# Mutating a minibinder against a Deltaproteobacteria metallopeptidase family protein

Our target is a metallopeptidase family protein from a Deltaproteobacteria bacterium.

Target sequence: MRDAVAGLPAALATGRPQDVEAVAQRIGNGICTSLRVPQVVVRVELRRPPTGRGELHGLYTPANGRGRDVIRVWMITAKRGHVVAYRTFLRTLLHEICHHLDYTYLHLRDSLHTQGFYQRESSLFHALGAGDVDSS

Starting binder: MKIIKAPKKVLKVVNEQLKKSGFDPVKEAEVDLDDEDGDGPMVSASVYRGKRKPHVVIPFDDEEYRELA

Modelled complex:
């Protein structure tokens, strides 16, 4: 997992969604395997068409009995016009993975944005060494 | 991390985006105000489609958020 996270800045710099998706899927696979939960499909797209104020940067869609759960993350927001920062991308990916873990690892009925949810997100971010990744 | 409940004007914009994406409006959302990466505040919401809910993250820039909040 740490090796995949270390590669994320370079993948983002390519501007190619398929390169970013490969790394993001490896991150998701590593977490799910380590916790012995079902894999989640990670899809990365370059941008979402503008729909006014705000837009989607991340989306977790549970399968609800069919197929695998899917995470989508978008690399570019219309408001910025460029690829988001590495930490923004990774936090969004891990945010959605934490929803997956709430359902599959913690077996919660609802995945709520409690203080505990955000503490788990932050702990996962730091456990992956993401705070120490130096892209410079 | 600085997590707060989304102000009503921010929530209104979130619900406009959710409607365009085919989701029902939500009654609350959470904002992470920690912007050390420079991409602005991120708004998270749980939308309803079945037993396990879809979850979204919606970006805001700092100026847009400040004017609404």

Every structure and effect here is a model's prediction, untested by experiment.

## 1. p.His55Gln

We begin with p.His55Gln, on the binder's fourth strand. His55 pairs backbones with target Tyr60 and hydrogen-bonds to His99 and Tyr103. The predicted effect is neutral, so we keep the parent sequence. Glutamine preserves the pairing and the His99 bond, and new bonds to target His113 and Ser111 may offset losing Tyr103.

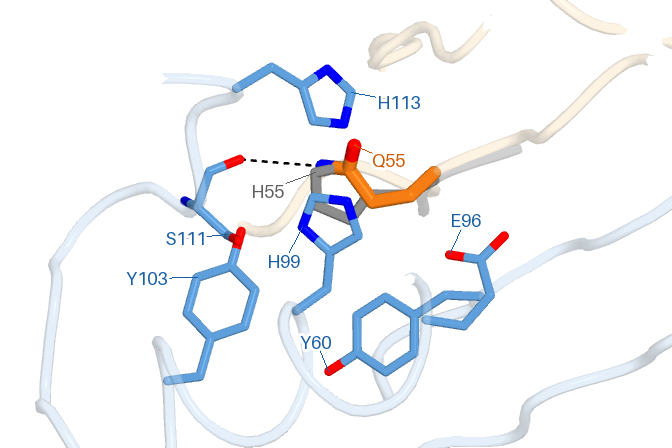
Here is p.His55Gln near target Tyr60, His99 and His113, with the old side chain gray, the new orange and target residues blue. In every panel, a dashed line is a polar contact in that particular model; the text follows the consensus of the predictions, so the two can differ.

## 2. p.Ile3Arg

On the binder's first strand, Ile3 rests against target Tyr118. With p.Ile3Arg, predicted binding is about the same, and isoleucine stays. Arginine swaps that packing for a salt bridge to target Glu121, apparently an even trade.

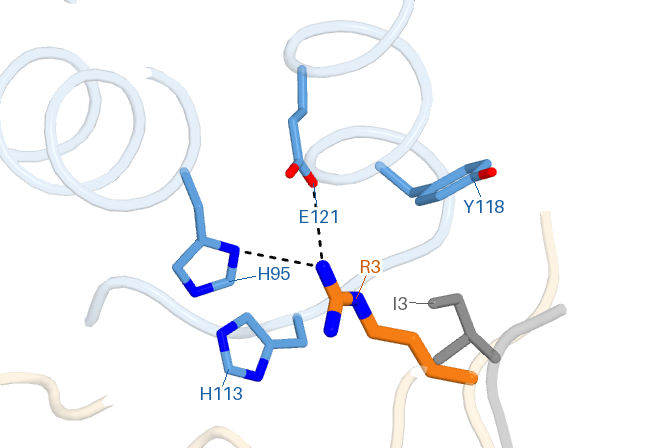
We see p.Ile3Arg beside target Tyr118 and Glu121.

## 3. p.Ile58Ser

The mutation p.Ile58Ser alters a fourth-strand residue that packs against target Leu56. This mutant is less likely to bind, by the model, and we drop it. It cannot be placed reliably, so we can only suspect that small, polar serine removes needed hydrophobic support.

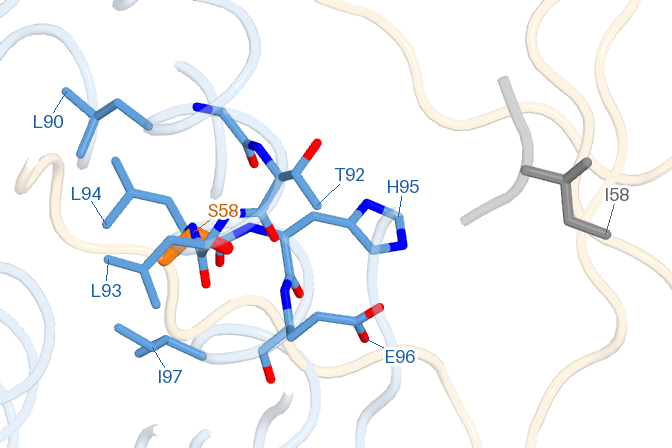
The p.Ile58Ser mutant is overlaid on the parent's pose, with target Leu90 through Ile97.

## 4. p.Ser46His

Ser46, on the binder's third strand, only grazes target Ser111 and His113. The p.Ser46His mutant is expected to be a weaker binder and is set aside. Histidine packs against both residues and Leu112, and bonds to Ser111's backbone, so the added contacts leave this result unexplained.

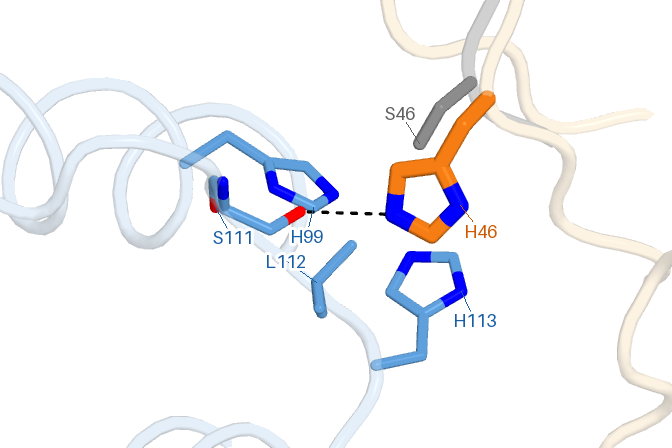
This is p.Ser46His with target Ser111, Leu112 and His113.

## 5. p.Val56Ile

Back on the fourth strand, p.Val56Ile enlarges a valine touching target Leu56. The predicted effect is negligible, and valine remains. Isoleucine meets the same leucine, so its extra carbon seems to add little.

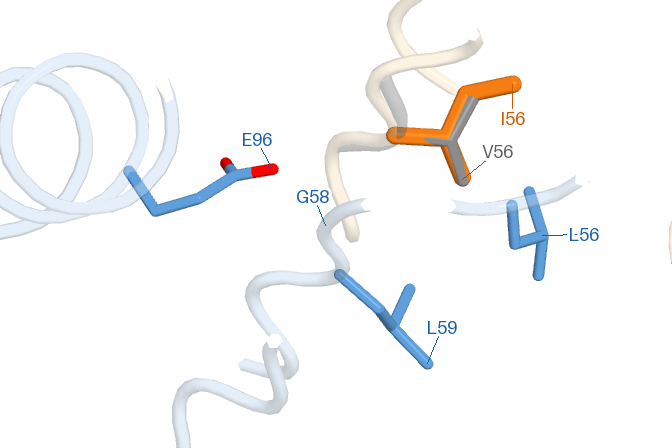
Target Leu56 and Leu59 appear with p.Val56Ile.

## 6. p.Pro59Leu

Further along that strand, Pro59 lies against target Glu55, His57 and Thr77. The mutation p.Pro59Leu is predicted to stabilize the complex greatly, and this mutant becomes the parent sequence.

Leucine forms a backbone hydrogen bond with target Glu55 and packs against His57 and Thr88. Proline has no amide hydrogen to donate, so replacing it plausibly extends the strand pairing. Binder Gln17 also gains bonds to the target's backbone.

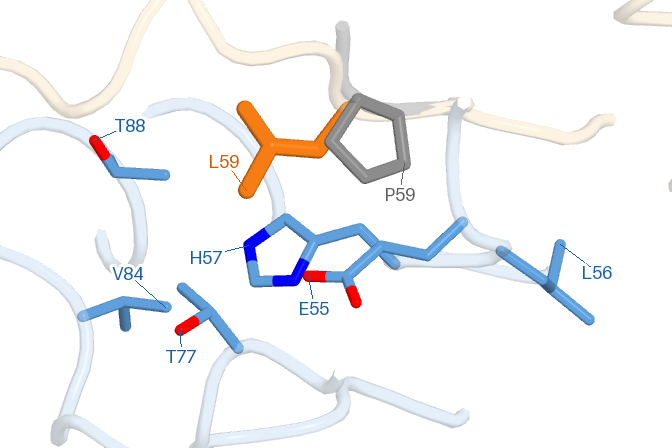
We view p.Pro59Leu among target Glu55, His57 and Thr88.

## 7. p.Asp39Glu

Now we lengthen a binder loop residue with p.Asp39Glu. Asp39 touches target Val84 and hydrogen-bonds to Thr88 and the Ala85 backbone. The predicted effect is negative, so aspartate stays. Glutamate gains a salt bridge to target Arg80 but loses the Thr88 bonds, suggesting that reach matters as well as charge.

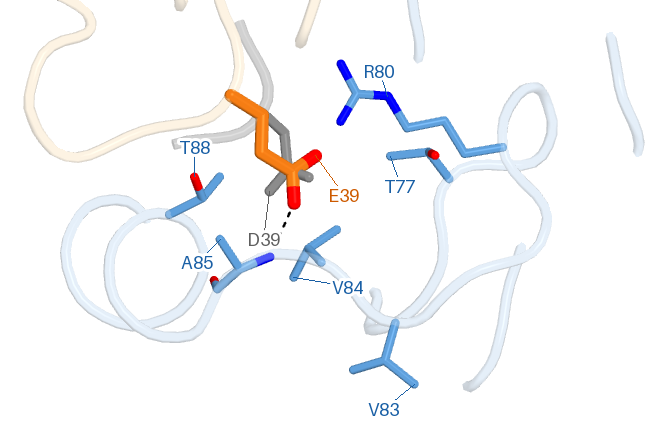
Here p.Asp39Glu appears with target Arg80, Ala85 and Thr88.

## 8. p.Leu59Phe

What about p.Leu59Phe, where the binder's leucine contacts target Glu55, His57 and Thr88? We expect a weaker binder and retain leucine. The backbone bond survives, but the ring touches target Thr77 instead of Thr88, and may fit this space less well.

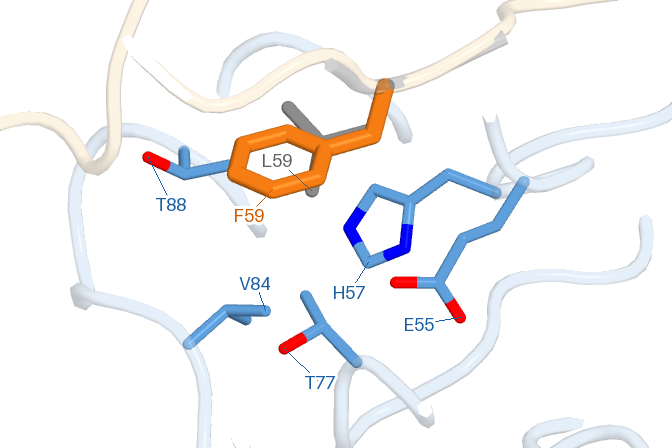
Target His57, Thr77 and Thr88 accompany p.Leu59Phe.

## 9. p.Ala45Val

The mutation p.Ala45Val affects a third-strand alanine with only marginal contact to target His113. It is predicted to destabilize the complex and is discarded. Valine's contact is just as marginal, so the interface offers no clear explanation.

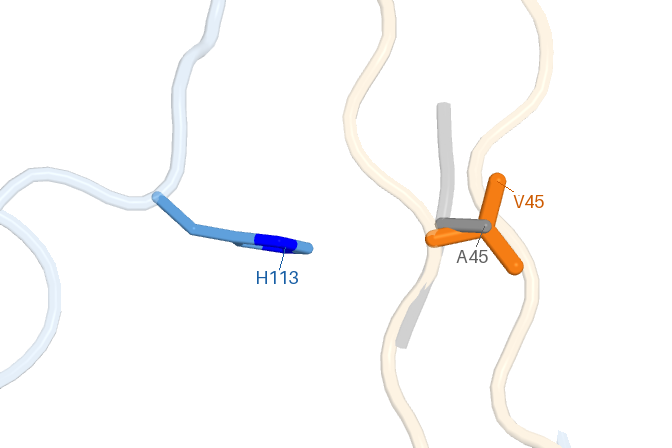
This view pairs p.Ala45Val with target His113.

## 10. p.Val57Thr

In p.Val57Thr we change a fourth-strand valine that pairs backbones with target His57 and Gly58 and packs against helical Thr92 and His95. By the model, the mutant is less likely to bind, so valine stays. Threonine keeps the pairing and bonds to target Glu96, but loses that packing. A nonpolar group probably suits the helix better.

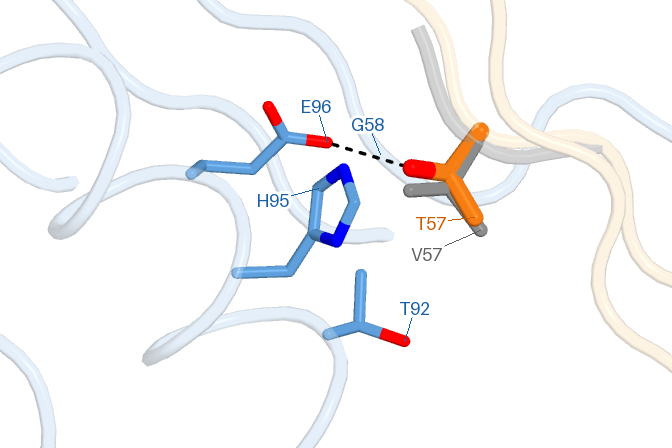
We see p.Val57Thr near target Thr92, His95 and Glu96.

## 11. p.Asp39Ser

With p.Asp39Ser, we shorten the loop residue bonded to target Ala85 and Thr88. The predicted effect is negative, and the parent sequence stands. Serine still bonds to Thr88 but loses Ala85 and Val84, so it may anchor the loop only partly.

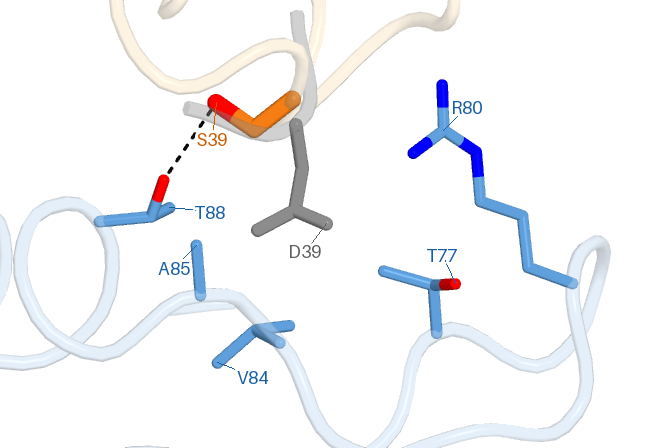
Target Val84, Ala85 and Thr88 are drawn with p.Asp39Ser.

## 12. p.Asp39Leu

The mutation p.Asp39Leu makes that same partner of target Ala85 and Thr88 hydrophobic. This mutant is expected to be a weaker binder and is not kept. Leucine lies instead against target Arg87, Arg91 and Phe125, without hydrogen bonds. Of the residues tried, only aspartate bonds to both Ala85 and Thr88, which may explain its advantage.

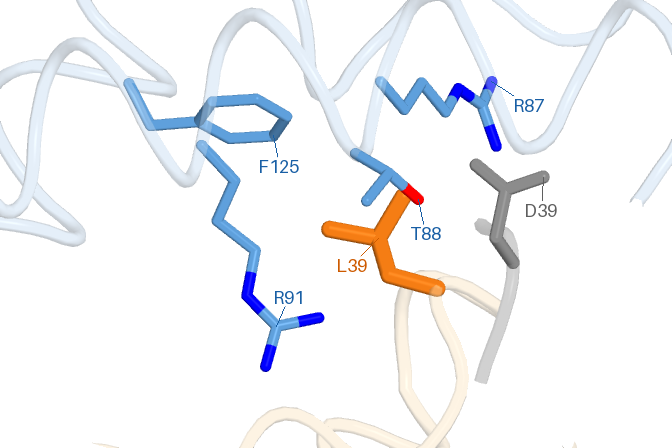
For p.Asp39Leu, the old binder is overlaid on the new pose near target Arg87, Arg91 and Phe125.

## 13. p.Lys20Asn

On the binder's first helix, Lys20 packs against and hydrogen-bonds to target Thr51. Predicted binding hardly changes with p.Lys20Asn, and we keep lysine. Asparagine scarcely reaches Thr51, but binder Gln17 gains a bond there, perhaps compensating.

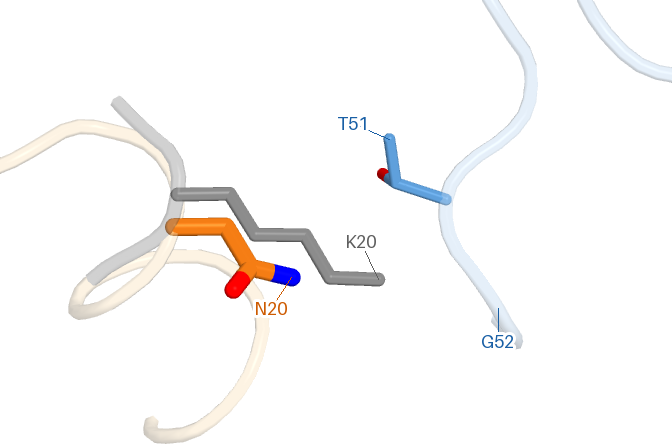
Here is p.Lys20Asn beside target Thr51 and Gly52.

## 14. p.Gly38Ile

Next comes p.Gly38Ile, at a binder loop glycine that brushes target Ala85 and Thr88. The predicted effect is positive, giving us a new parent sequence. Isoleucine packs against target Arg87 and Thr88, probably covering helix surface that glycine leaves bare. Meanwhile, binder Asp35 replaces Asp32 in a salt bridge with target Arg91.

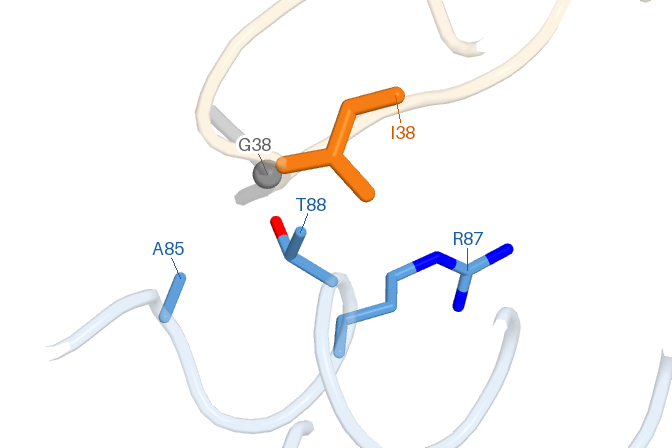
We view p.Gly38Ile with target Ala85, Arg87 and Thr88.

## 15. p.Gln17Arg

Gln17, on the binder's first helix, hydrogen-bonds to the target backbone at Thr51, Arg53 and Gly54. The mutation p.Gln17Arg is predicted to destabilize the complex severely, and we reject it. Arginine merely rests against target Glu55. Glutamine's shorter, neutral amide seems much better matched to this loop's exposed backbone.

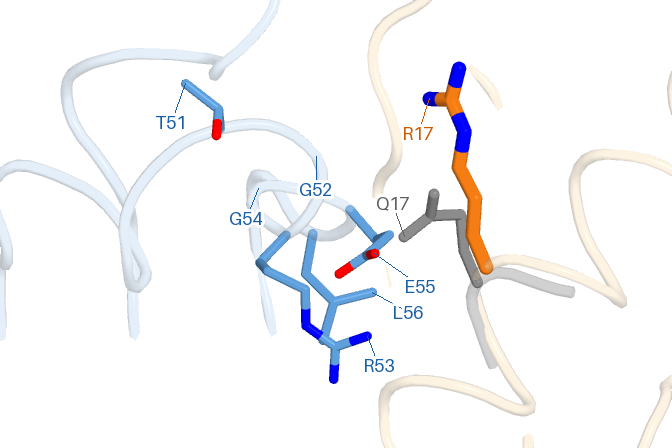
The target stretch from Thr51 to Leu56 appears with p.Gln17Arg.

## 16. p.Phe60Tyr

The mutation p.Phe60Tyr adds a hydroxyl to a binder loop residue lying against target Gly54. The mutant is far less likely to bind, by the model, so phenylalanine stays. No dependable pose emerges. The hydroxyl might be crowded or buried without a partner, but that is conjecture.

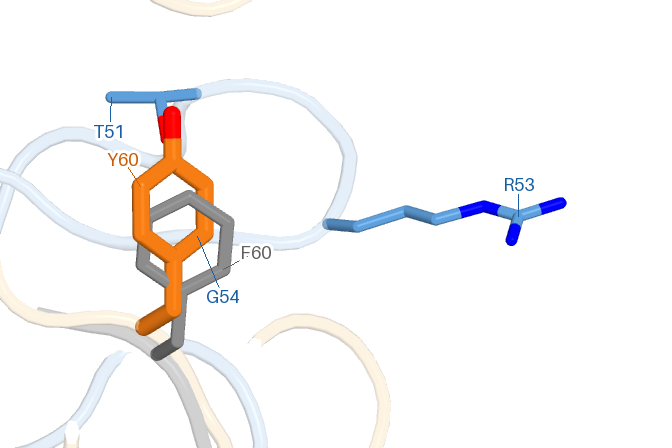
This is p.Phe60Tyr with target Thr51, Arg53 and Gly54.

## 17. p.Pro54Ile

On the binder's fourth strand, Pro54 touches target Pro62. The p.Pro54Ile mutant is expected to be a stronger binder and becomes the parent sequence. Isoleucine packs against target Leu59, while binder Arg52 gains a bond to the backbone of target Pro62. Both hydrophobic contact and isoleucine's preference for strands could contribute.

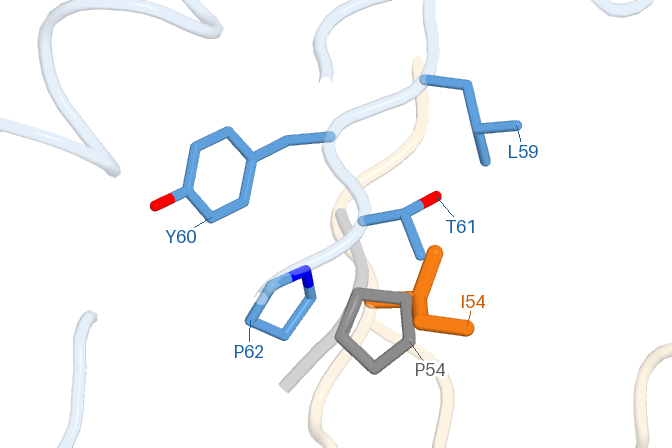
Target Leu59 and Pro62 are shown with p.Pro54Ile.

## 18. p.Val56Ile

We revisit p.Val56Ile in this updated parent, where valine still touches target Leu56. The predicted effect is neutral, and valine is retained. Isoleucine now contacts target Leu59 instead, apparently exchanging one hydrophobic partner for an equivalent one.

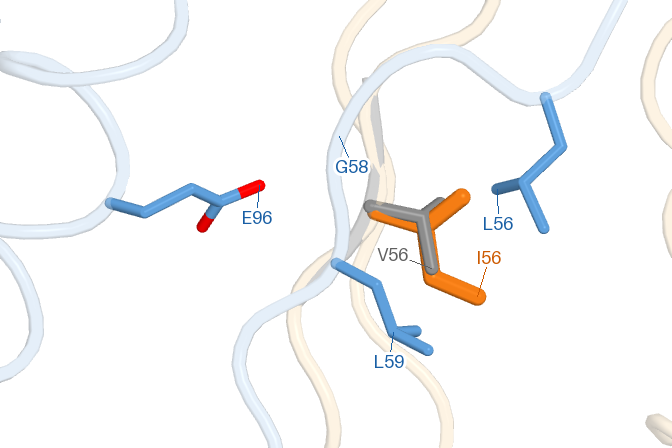
Here p.Val56Ile appears with target Leu56, Gly58 and Leu59.

## 19. p.Val56Leu

With p.Val56Leu, the binder residue facing target Leu56 branches farther from the backbone. This mutant is about as likely to bind, by the model, and the parent sequence stays. Leucine also shifts to target Leu59, suggesting a position tolerant of several aliphatic shapes.

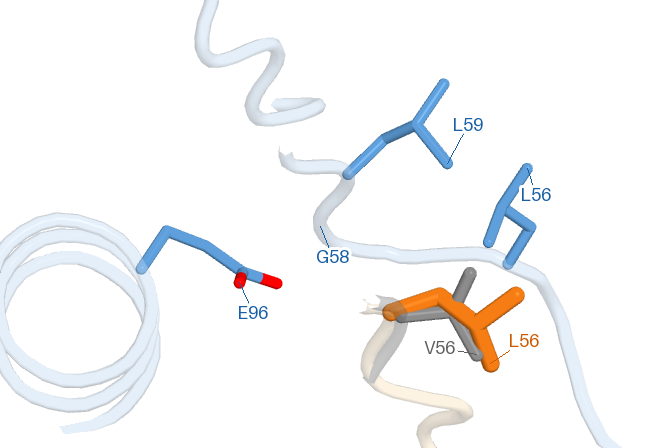
We see p.Val56Leu near target Leu56 and Leu59.

## What the predictions favor

Our best design carries p.Pro59Leu, p.Gly38Ile and p.Pro54Ile, and is expected to be a much stronger binder than the starting sequence.

Final binder: MKIIKAPKKVLKVVNEQLKKSGFDPVKEAEVDLDDEDIDGPMVSASVYRGKRKIHVVILFDDEEYRELA

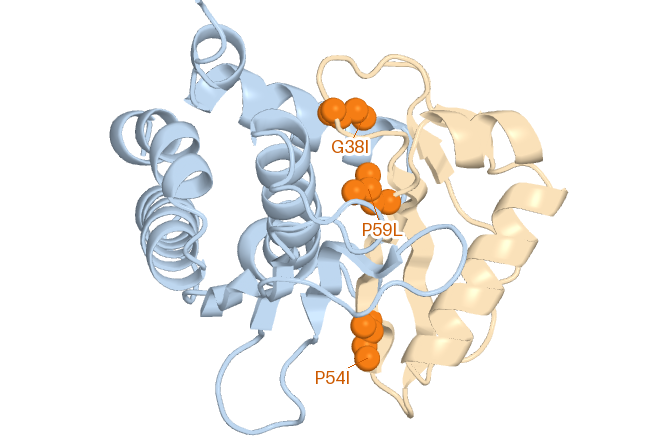
The whole final complex shows the target in pale blue, the binder in pale orange and the mutated side chains as orange spheres.

The predictions favor a binder strand that pairs with the target's backbone between Glu55 and Tyr60. Along that binder strand, they prefer isoleucine at 54 and leucine at 59 over proline, with nonpolar Val57 and Ile58 between them. Position 56 accepts valine, isoleucine or leucine, and position 55 accepts histidine or glutamine.

Other binder residues appear to secure this strand from the sides. Gln17 supplies an amide to the target loop around Gly54, which Phe60 also touches. Ile38 covers target Arg87 and Thr88, while Asp39 offers a short carboxylate near Ala85 and Thr88.

The model disfavors polar replacements at binder positions 57 and 58, aromatic bulk at 59, the larger residues tried at 45 and 46, and every tested substitute for Asp39. Its strongest warnings are against arginine at 17 and tyrosine at 60. For this target, predicted gains come from backbone pairing and well-fitted aliphatic side chains, and an extra salt bridge is no guarantee of improvement.